Designing a nanobody against a BrnT family toxin

The target is a BrnT family toxin from Spirochaetales, possibly a single domain of a longer protein.

Target sequence: MRLDGIDWDDEKNATNKRLHHVDFEDAQYIFWDGNRLEREDKSEGNTSGEERWQTLGMVGKTLFVVYAERGNAKRIITARIATKKERRSYNGYYQIEGEGWTKAT

The binder is a nanobody, with three variable loops, CDR1 to CDR3, on a framework. Residues are numbered sequentially along each chain, not by an antibody scheme.

Starting nanobody: QVQLQESGGGLVQAGGSLRLSCKASGITFPFDVTTWYRQAPGKERELVALIYKDGNQGTVDSVKGRFTISRDNVQNTVYLEMNNLKPEDTAVYYCNANEQSLEAEYWGQGTQVTVSS

In silico complex, binder last:
Amino acid sequence: MRLDGIDWDDEKNATNKRLHHVDFEDAQYIFWDGNRLEREDKSEGNTSGEERWQTLGMVGKTLFVVYAERGNAKRIITARIATKKERRSYNGYYQIEGEGWTKAT
Amino acid sequence: QVQLQESGGGLVQAGGSLRLSCKASGITFPFDVTTWYRQAPGKERELVALIYKDGNQGTVDSVKGRFTISRDNVQNTVYLEMNNLKPEDTAVYYCNANEQSLEAEYWGQGTQVTVSS
């Protein structure tokens, strides 16, 4: 069951589970993490014109989640286990590394 | 040093109930997040439920309405109350805790839950 304000494409979730072994049904809990980090996804791969965001947060393990804002909803696009560098950013090194992360309030 | 100890597992008939406990020892107070995982034989470990320091909590769809996660901050214990148990809930259940300020992850040893049909 999806949390209020969260959605995704079921076919993309199936692909994400196969490639990354992360289910969006689990990844959506990243938005409950008050310590999560966020930054705007300015990659050239965004062809939709939607604002995309990158999020580091804990759902058991530290996850990296990309989502798009659409009206009042967040649409999960990808979810994977965070890299070592990303875990270090989440654990409080983000300001030293200069990677553009900000804490969600 | 922090240790997590699970208890409350066992053998139960389908439709029955169990309450798992994850007791933290040491000086650590509520962790940033505490998570219950389970792993059935031949399957990957899967998330079951979580609770954050601020009290936000959730359970995965396969157990929603049957399992409840809760925390007692006086006893430093996180519970998983499992109702209407099914044979497919049979697994080893693990407690996991993460604390961002310490860059620390802790695991319990696991407790076996077996649900007979």

The site on the target includes the helical residues Y29 and W32, the loop residues D33 and N35, a strand-and-loop stretch from M58 to T62, and the helical residues R87, Y90 and N91. Structures and outcomes alike are computed here, not measured in an assay. Each candidate is made from the parent, the best design so far, and compared with it.

What happens with N56L, in the nanobody's CDR2?

Prediction: Affinity is expected to fall sharply. In the parent, N56 rests against target W32. Leucine might seem a natural partner for that ring, but the candidate has no reliable modelled pose, so contacts cannot explain the loss. The edit is dropped.

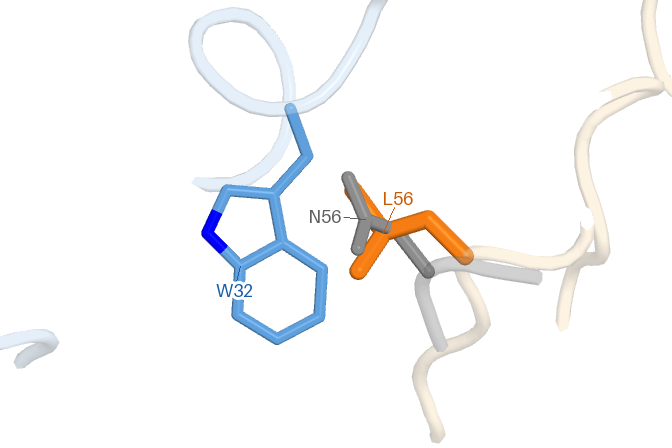
N56L beside target W32, with the old side chain in gray, the new one in orange and the target in blue, as in all the close-ups. Each close-up shows one of several predicted models, with close polar atoms joined by dashes; the text counts only contacts that most of the models share.

What does Q100N do in CDR3?

Prediction: Computed affinity holds about level. Binder Q100 lies against target Y90 and N91 and hydrogen-bonds to the Y90 backbone. Asparagine, one carbon shorter, touches both residues but loses the bond, which suggests that the bond adds little in this pose. The parent stays.

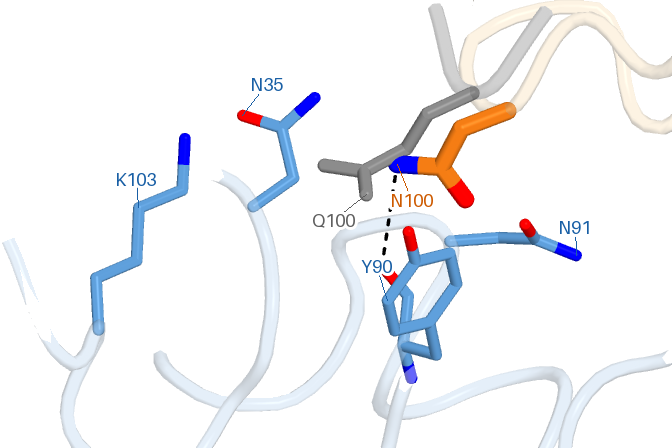
Q100N with target N35, Y90, N91 and K103.

How do N56F, G58P and T59Y fare together in CDR2?

Prediction: The combination is expected to hurt badly. In the parent, binder N56 touches target W32, binder G58 grazes target Y29 and W32, and the backbone of binder T59 hydrogen-bonds to Y29. The candidate cannot be placed with confidence. Two added rings and a rigid proline may be more than this stretch accommodates, but no single edit can be blamed, and none is kept.

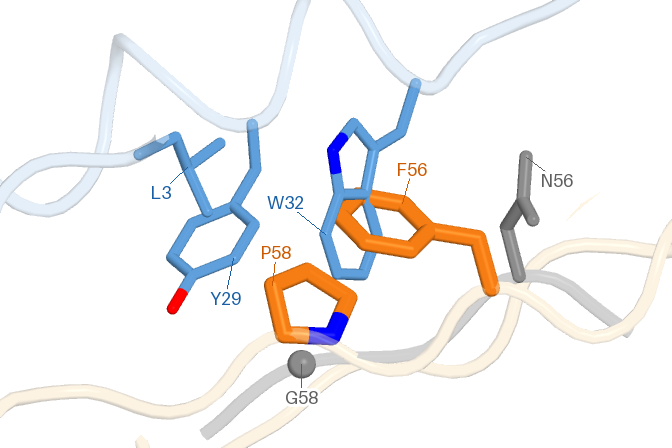
N56F and G58P with target L3, Y29 and W32, the candidate laid onto the parent's pose.

What comes of V33L in CDR1?

Prediction: There is little change in predicted affinity. Leucine sits against target M58 as valine does, preserving a hydrophobic contact, while binder N98 loses its hydrogen bond to the backbone of target G60. The extra carbon finds no new partner here, and the parent is retained.

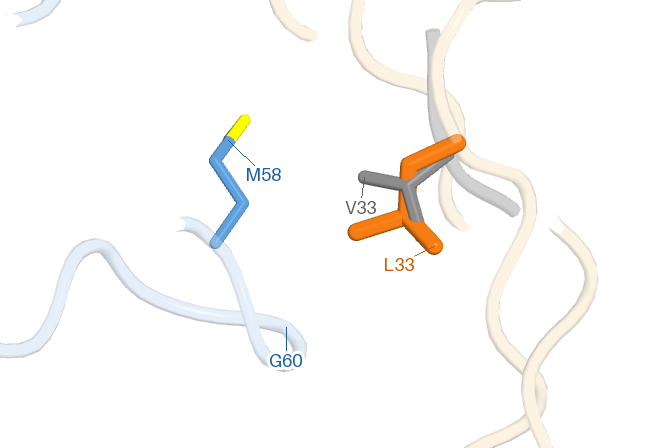
V33L with target M58 and G60.

How does N96H, in CDR3, compare with the parent?

Prediction: The two come out about even in modelled affinity. Binder N96 only brushes target G60, whereas the larger histidine ring settles against it. That closer fit brings no clear benefit in this parent, so the edit is set aside.

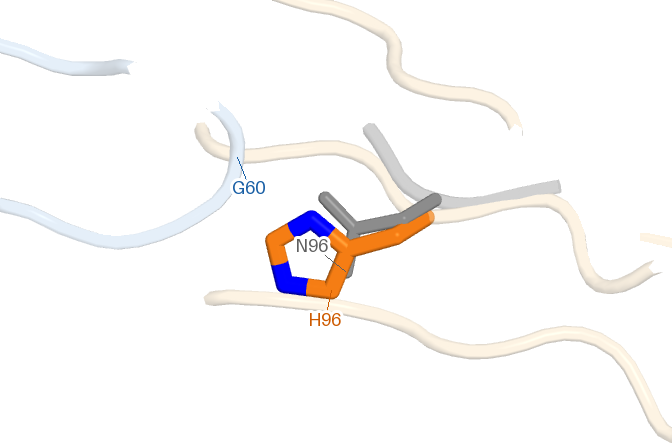
N96H with target G60.

What if V33L in CDR1 is combined with N98Y and Q100N in CDR3?

Prediction: Predicted affinity rises, and the nanobody shifts on the target. Binder L33 now covers target V59 and G60 as well as M58. Binder N98 touched M58 and bonded to the G60 backbone; tyrosine instead lies along target M58 and K61 and hydrogen-bonds to T62. Binder N100 still touches target Y90, but bonds to T62 and the R87 backbone in place of glutamine's bond to the Y90 backbone.

Elsewhere, binder D32 and Y52 close onto target M58, and binder V60 meets target Y29. Binder N56 stops packing against target W32, while binder D61 loses its bond to the target M1 backbone and escapes the like charge of target E25. V33L and Q100N were each neutral alone, which points toward the tyrosine, but N98Y is untested alone and the edits may cooperate. All three pass into the new parent.

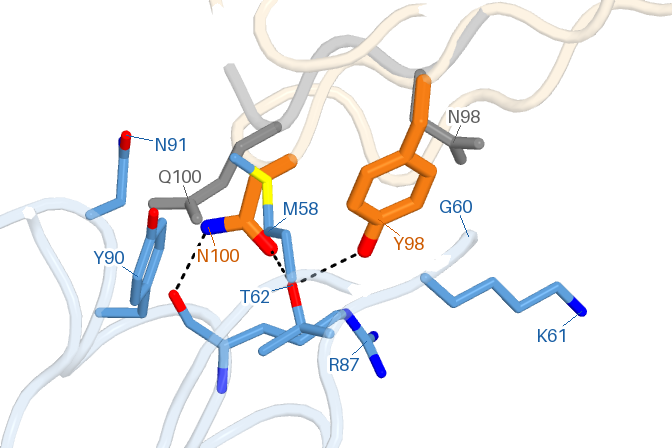
Q100N and N98Y with target M58, G60, K61, T62, R87, Y90 and N91, the old binder laid onto the new pose.

What is the effect of Y52F in CDR2?

Prediction: A steep fall in affinity is predicted. Binder Y52 nestles against target W32, D33 and M58 and hydrogen-bonds to the M58 backbone. Phenylalanine keeps the packing but has no hydroxyl for the bond, and binder Y98 also loses its bond to target T62. The hydroxyl probably helps hold the nanobody in register. Tyrosine stays.

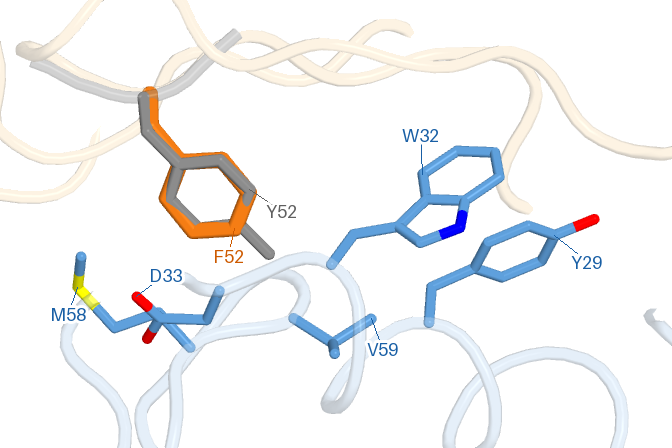
Y52F with target Y29, W32, D33, M58 and V59.

Where do L50I in CDR2 and Y98G and N100S in CDR3 lead?

Prediction: Together they are expected to weaken binding greatly. Binder I50 touches target W32, where leucine only skimmed target V59. Glycine at 98 gives up the tyrosine's packing and its bond to target T62, and hardly reaches M58 and G60. Serine at 100 touches target M58 and Y90 and bonds to N91, replacing the bonds to T62 and the R87 backbone. Losing hold of T62 from both positions is a plausible cause, though the edits are not separated. None is carried forward.

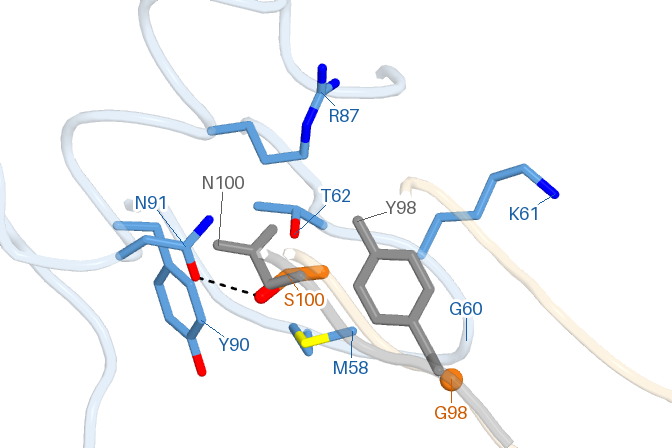
N100S and Y98G with target M58, G60, K61, T62, R87, Y90 and N91.

What follows from Q57T in CDR2?

Prediction: This edit is expected to help. Neither glutamine nor threonine makes lasting contact with the target, so local contacts do not explain the gain. Elsewhere, binder L47 comes to rest on target Y29 and W32, binder N56 loses a bond to the W32 backbone, and binder E44 approaches the like-charged target D23. The branched threonine may alter how CDR2 sits, letting the framework meet the aromatic patch. The candidate becomes the parent.

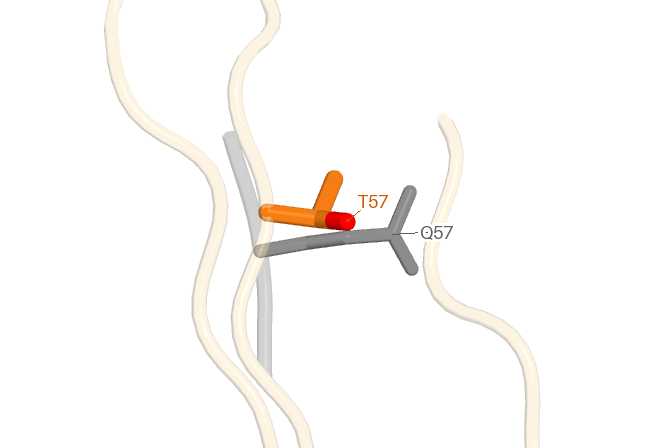
Q57T, with no target residue near enough to be drawn.

What does the CDR3 edit N96H do in this parent?

Prediction: Modelled affinity goes up. As before, histidine presses against target G60, which asparagine scarcely touches. Glycine has no side chain, so a flat ring can approach its backbone closely. The same edit was neutral in the starting design, suggesting that its value depends on the shifted pose or the edits made since. H96 joins the parent.

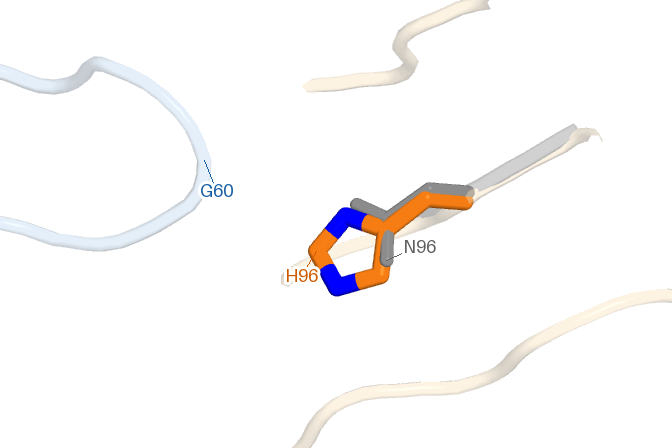
N96H against target G60.

How does Y98N play out in CDR3?

Prediction: Predicted affinity drops a long way. Binder Y98 now spans target M58, G60, K61 and T62, bonding to both the side chain and the backbone of T62. Asparagine, the starting residue, manages only contact with M58 and a bond to the G60 backbone. Binder L47 also leaves target W32, and binder Y52 and N100 lose bonds to the target D33 backbone and to R87, respectively. The tyrosine seems to brace the wider interface, and it is retained.

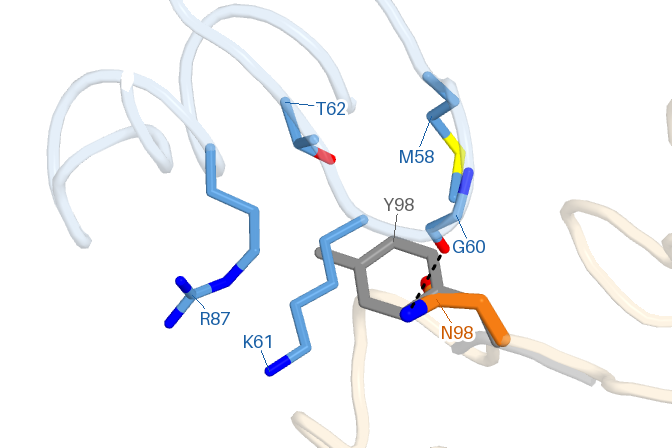
Y98N with target M58, G60, K61, T62 and R87.

What results from L33P in CDR1 with E103I and E105D in CDR3?

Prediction: Expected affinity is roughly unchanged, although the pose is different. Binder P33 touches target M58 but not V59 or G60, which leucine also covers. Isoleucine at 103 trades glutamate's salt bridge with target R87 for contact with N91. Aspartate at 105 loses glutamate's salt bridge with target K61 and finds no stable partner. The new pose may offset these losses, so the result says little about each edit alone. The parent stands.

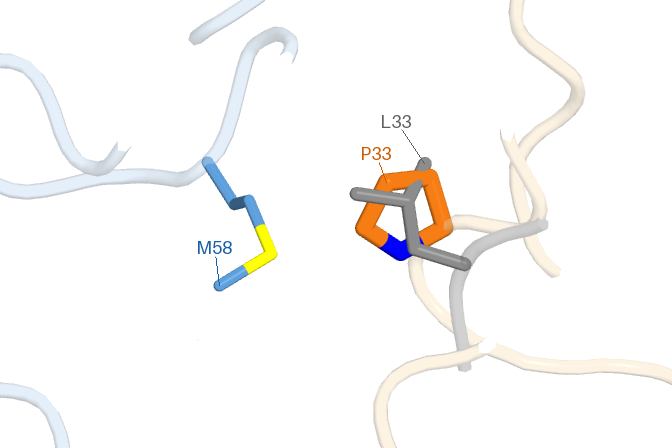
L33P with target M58, the old binder laid onto the new pose.

What about Y52N in CDR2?

Prediction: The edit is expected to hurt severely, and no dependable pose emerges. In this parent, binder Y52 packs against target W32, D33 and M58 and bonds to the backbones of D33 and M58. Asparagine can form hydrogen bonds, but presumably lacks the reach and flat surface to fill the same space. The edit is discarded.

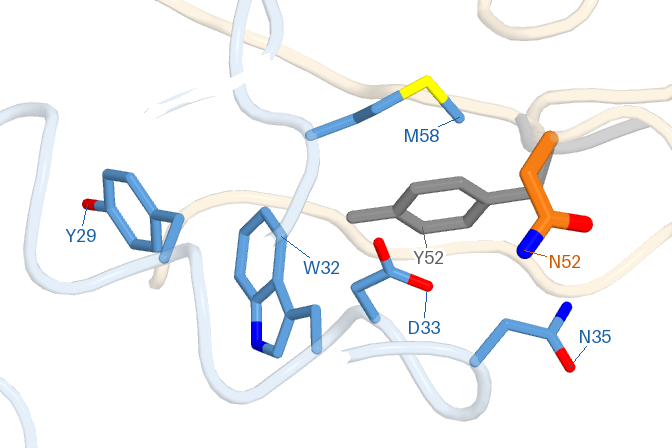
Y52N with target Y29, W32, D33, N35 and M58, the candidate laid onto the parent's pose.

How does the nanobody respond to L33G in CDR1?

Prediction: Computed affinity falls heavily. Binder L33 covers target M58, V59 and G60, while glycine makes only glancing contact with M58. Binder D32 also loses M58, and binder L47 loses target W32. Since valine, leucine and proline all pack against M58 in other designs, the likely problem is the absence of any nonpolar side chain. Leucine remains.

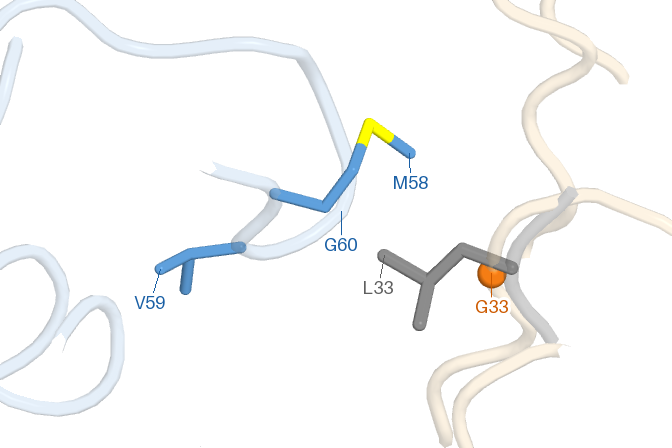
L33G with target M58, V59 and G60.

What does D32Y bring to CDR1?

Prediction: It brings a large loss of predicted affinity. Binder D32 leans on target M58; tyrosine instead lies against target D33 and N35 and hydrogen-bonds to D33. Meanwhile binder Y52 loses its bond to the D33 backbone, and binder Y98 loses both its contact with target G60 and its bond to the T62 backbone. The bulky ring appears to gain its contacts at the expense of more valuable ones. It is not kept.

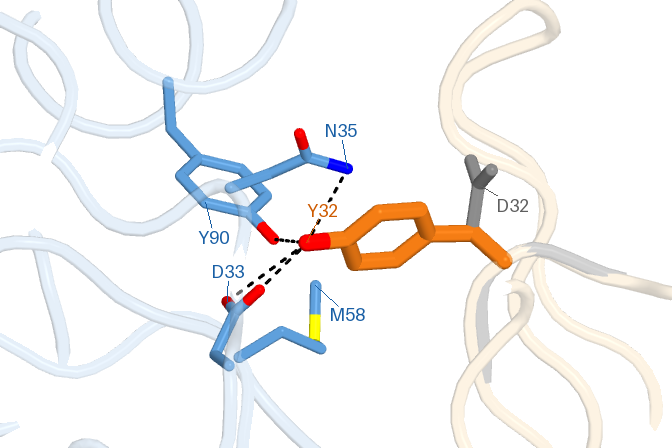
D32Y with target D33, N35, M58 and Y90, the old binder laid onto the new pose.

What does the CDR2 edit Y52F do in the present parent?

Prediction: Predicted affinity falls, though less steeply than with the earlier Y52F. The ring still fits against target W32, D33 and M58, but the bonds to the D33 and M58 backbones disappear, and binder L47 slips off W32. Taken with Y52N, this suggests that the position needs both the ring and its hydroxyl. The parent keeps its tyrosine.

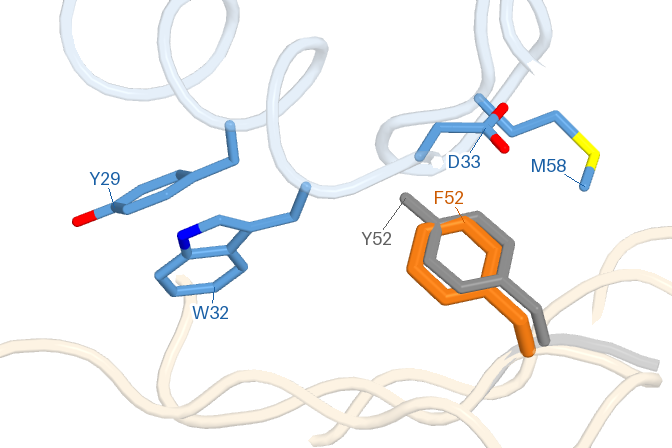
Y52F with target Y29, W32, D33 and M58.

How do L33T, Y52I and Y98F, one in each CDR, work together?

Prediction: Binding is expected to be far weaker, and the modelled placement is uncertain. Threonine puts a polar group where binder L33 covers target M58 to G60. Isoleucine removes the ring and hydroxyl that binder Y52 offers target W32, D33 and M58. Phenylalanine removes the hydroxyl of binder Y98, which lies by target T62. Any of these could contribute, and all are dropped.

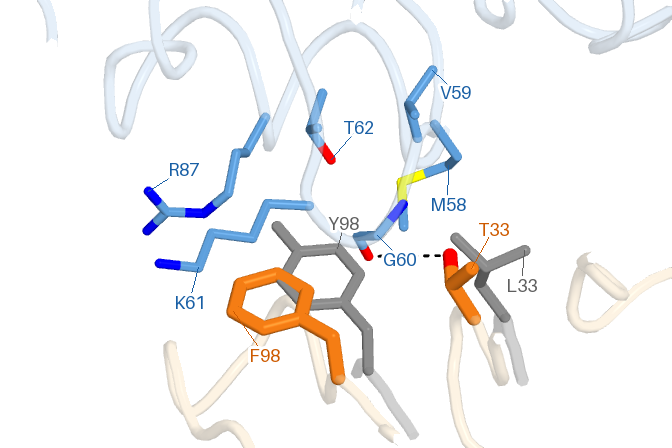
Y98F and L33T with target M58, V59, G60, K61, T62 and R87.

What happens when D32S in CDR1, D54N in CDR2 and Y98N in CDR3 are combined?

Prediction: Modelled affinity declines sharply. Binder S32 keeps aspartate's contact with target M58. Binder N54 loses aspartate's hydrogen bond to target N35 and only brushes G34. Binder N98 again touches M58 and bonds to the G60 backbone, abandoning target K61 and T62, and binder H96 comes away from G60. Y98N alone causes a large predicted loss, so the other two edits cannot be judged. The parent is unchanged.

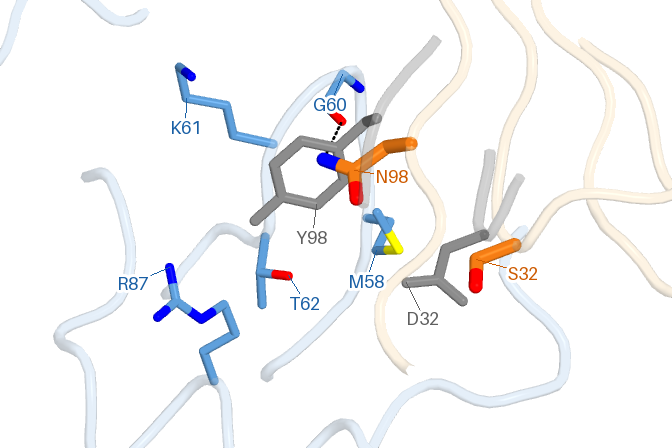
Y98N and D32S with target M58, G60, K61, T62 and R87.

What is the outcome of Y98V in CDR3?

Prediction: The edit is expected to hurt a great deal. Valine touches only target M58, giving up the tyrosine's contacts from G60 to T62. Binder L47 leaves target W32, and binder Y52 and N100 lose their bonds to the backbones of target D33 and R87, respectively. As with asparagine, the side chain seems too short to span this stretch, and hydrophobicity does not compensate. Tyrosine is kept.

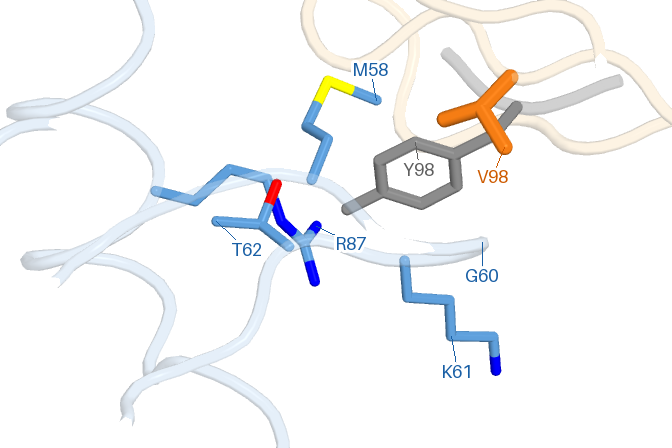
Y98V with target M58, G60, K61, T62 and R87.

The best design overall carries V33L, Q57T, N96H, N98Y and Q100N. Its predicted affinity is far above that of the starting nanobody, and its interface is modelled with confidence.

Final nanobody: QVQLQESGGGLVQAGGSLRLSCKASGITFPFDLTTWYRQAPGKERELVALIYKDGNTGTVDSVKGRFTISRDNVQNTVYLEMNNLKPEDTAVYYCHAYENSLEAEYWGQGTQVTVSS

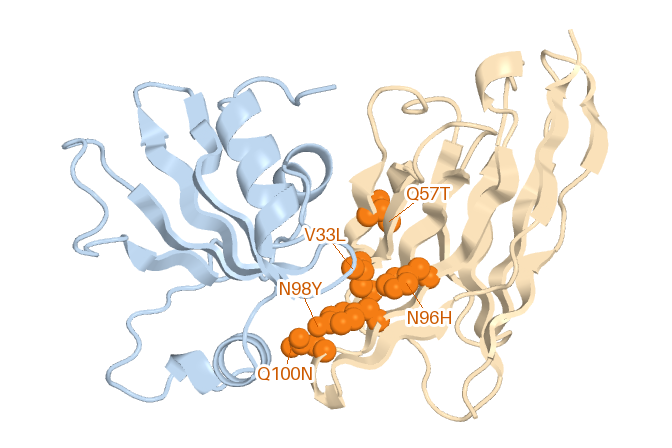
The whole final complex, with the target in pale blue, the binder in pale orange and the side chains that differ from the start as orange spheres.

For this target, the predictions favor tyrosines at binder positions 52 and 98. Y52 lays its ring against target W32, D33 and M58 and bonds to the backbone there, while Y98 reaches from target M58 to T62. They also favor a nonpolar side chain such as leucine at binder 33 over target M58 to G60, histidine at 96 against G60 in this pose, and threonine at 57, which appears to act indirectly.

Around this core, binder L47, L50 and V60 give nonpolar cover to the patch formed by target Y29 and W32. Binder N100 bonds to target T62, R87 and N91, and binder D54 to target N35. Binder E103 and E105 pair with target R87 and K61, though a candidate in another pose does about as well without those salt bridges.

The predictions argue against removing the hydroxyl or ring at binder 52, shortening 98, putting glycine at 33 or tyrosine at 32, and, at least in the starting design, putting leucine at 56. They favor new contacts that leave the two central tyrosines undisturbed.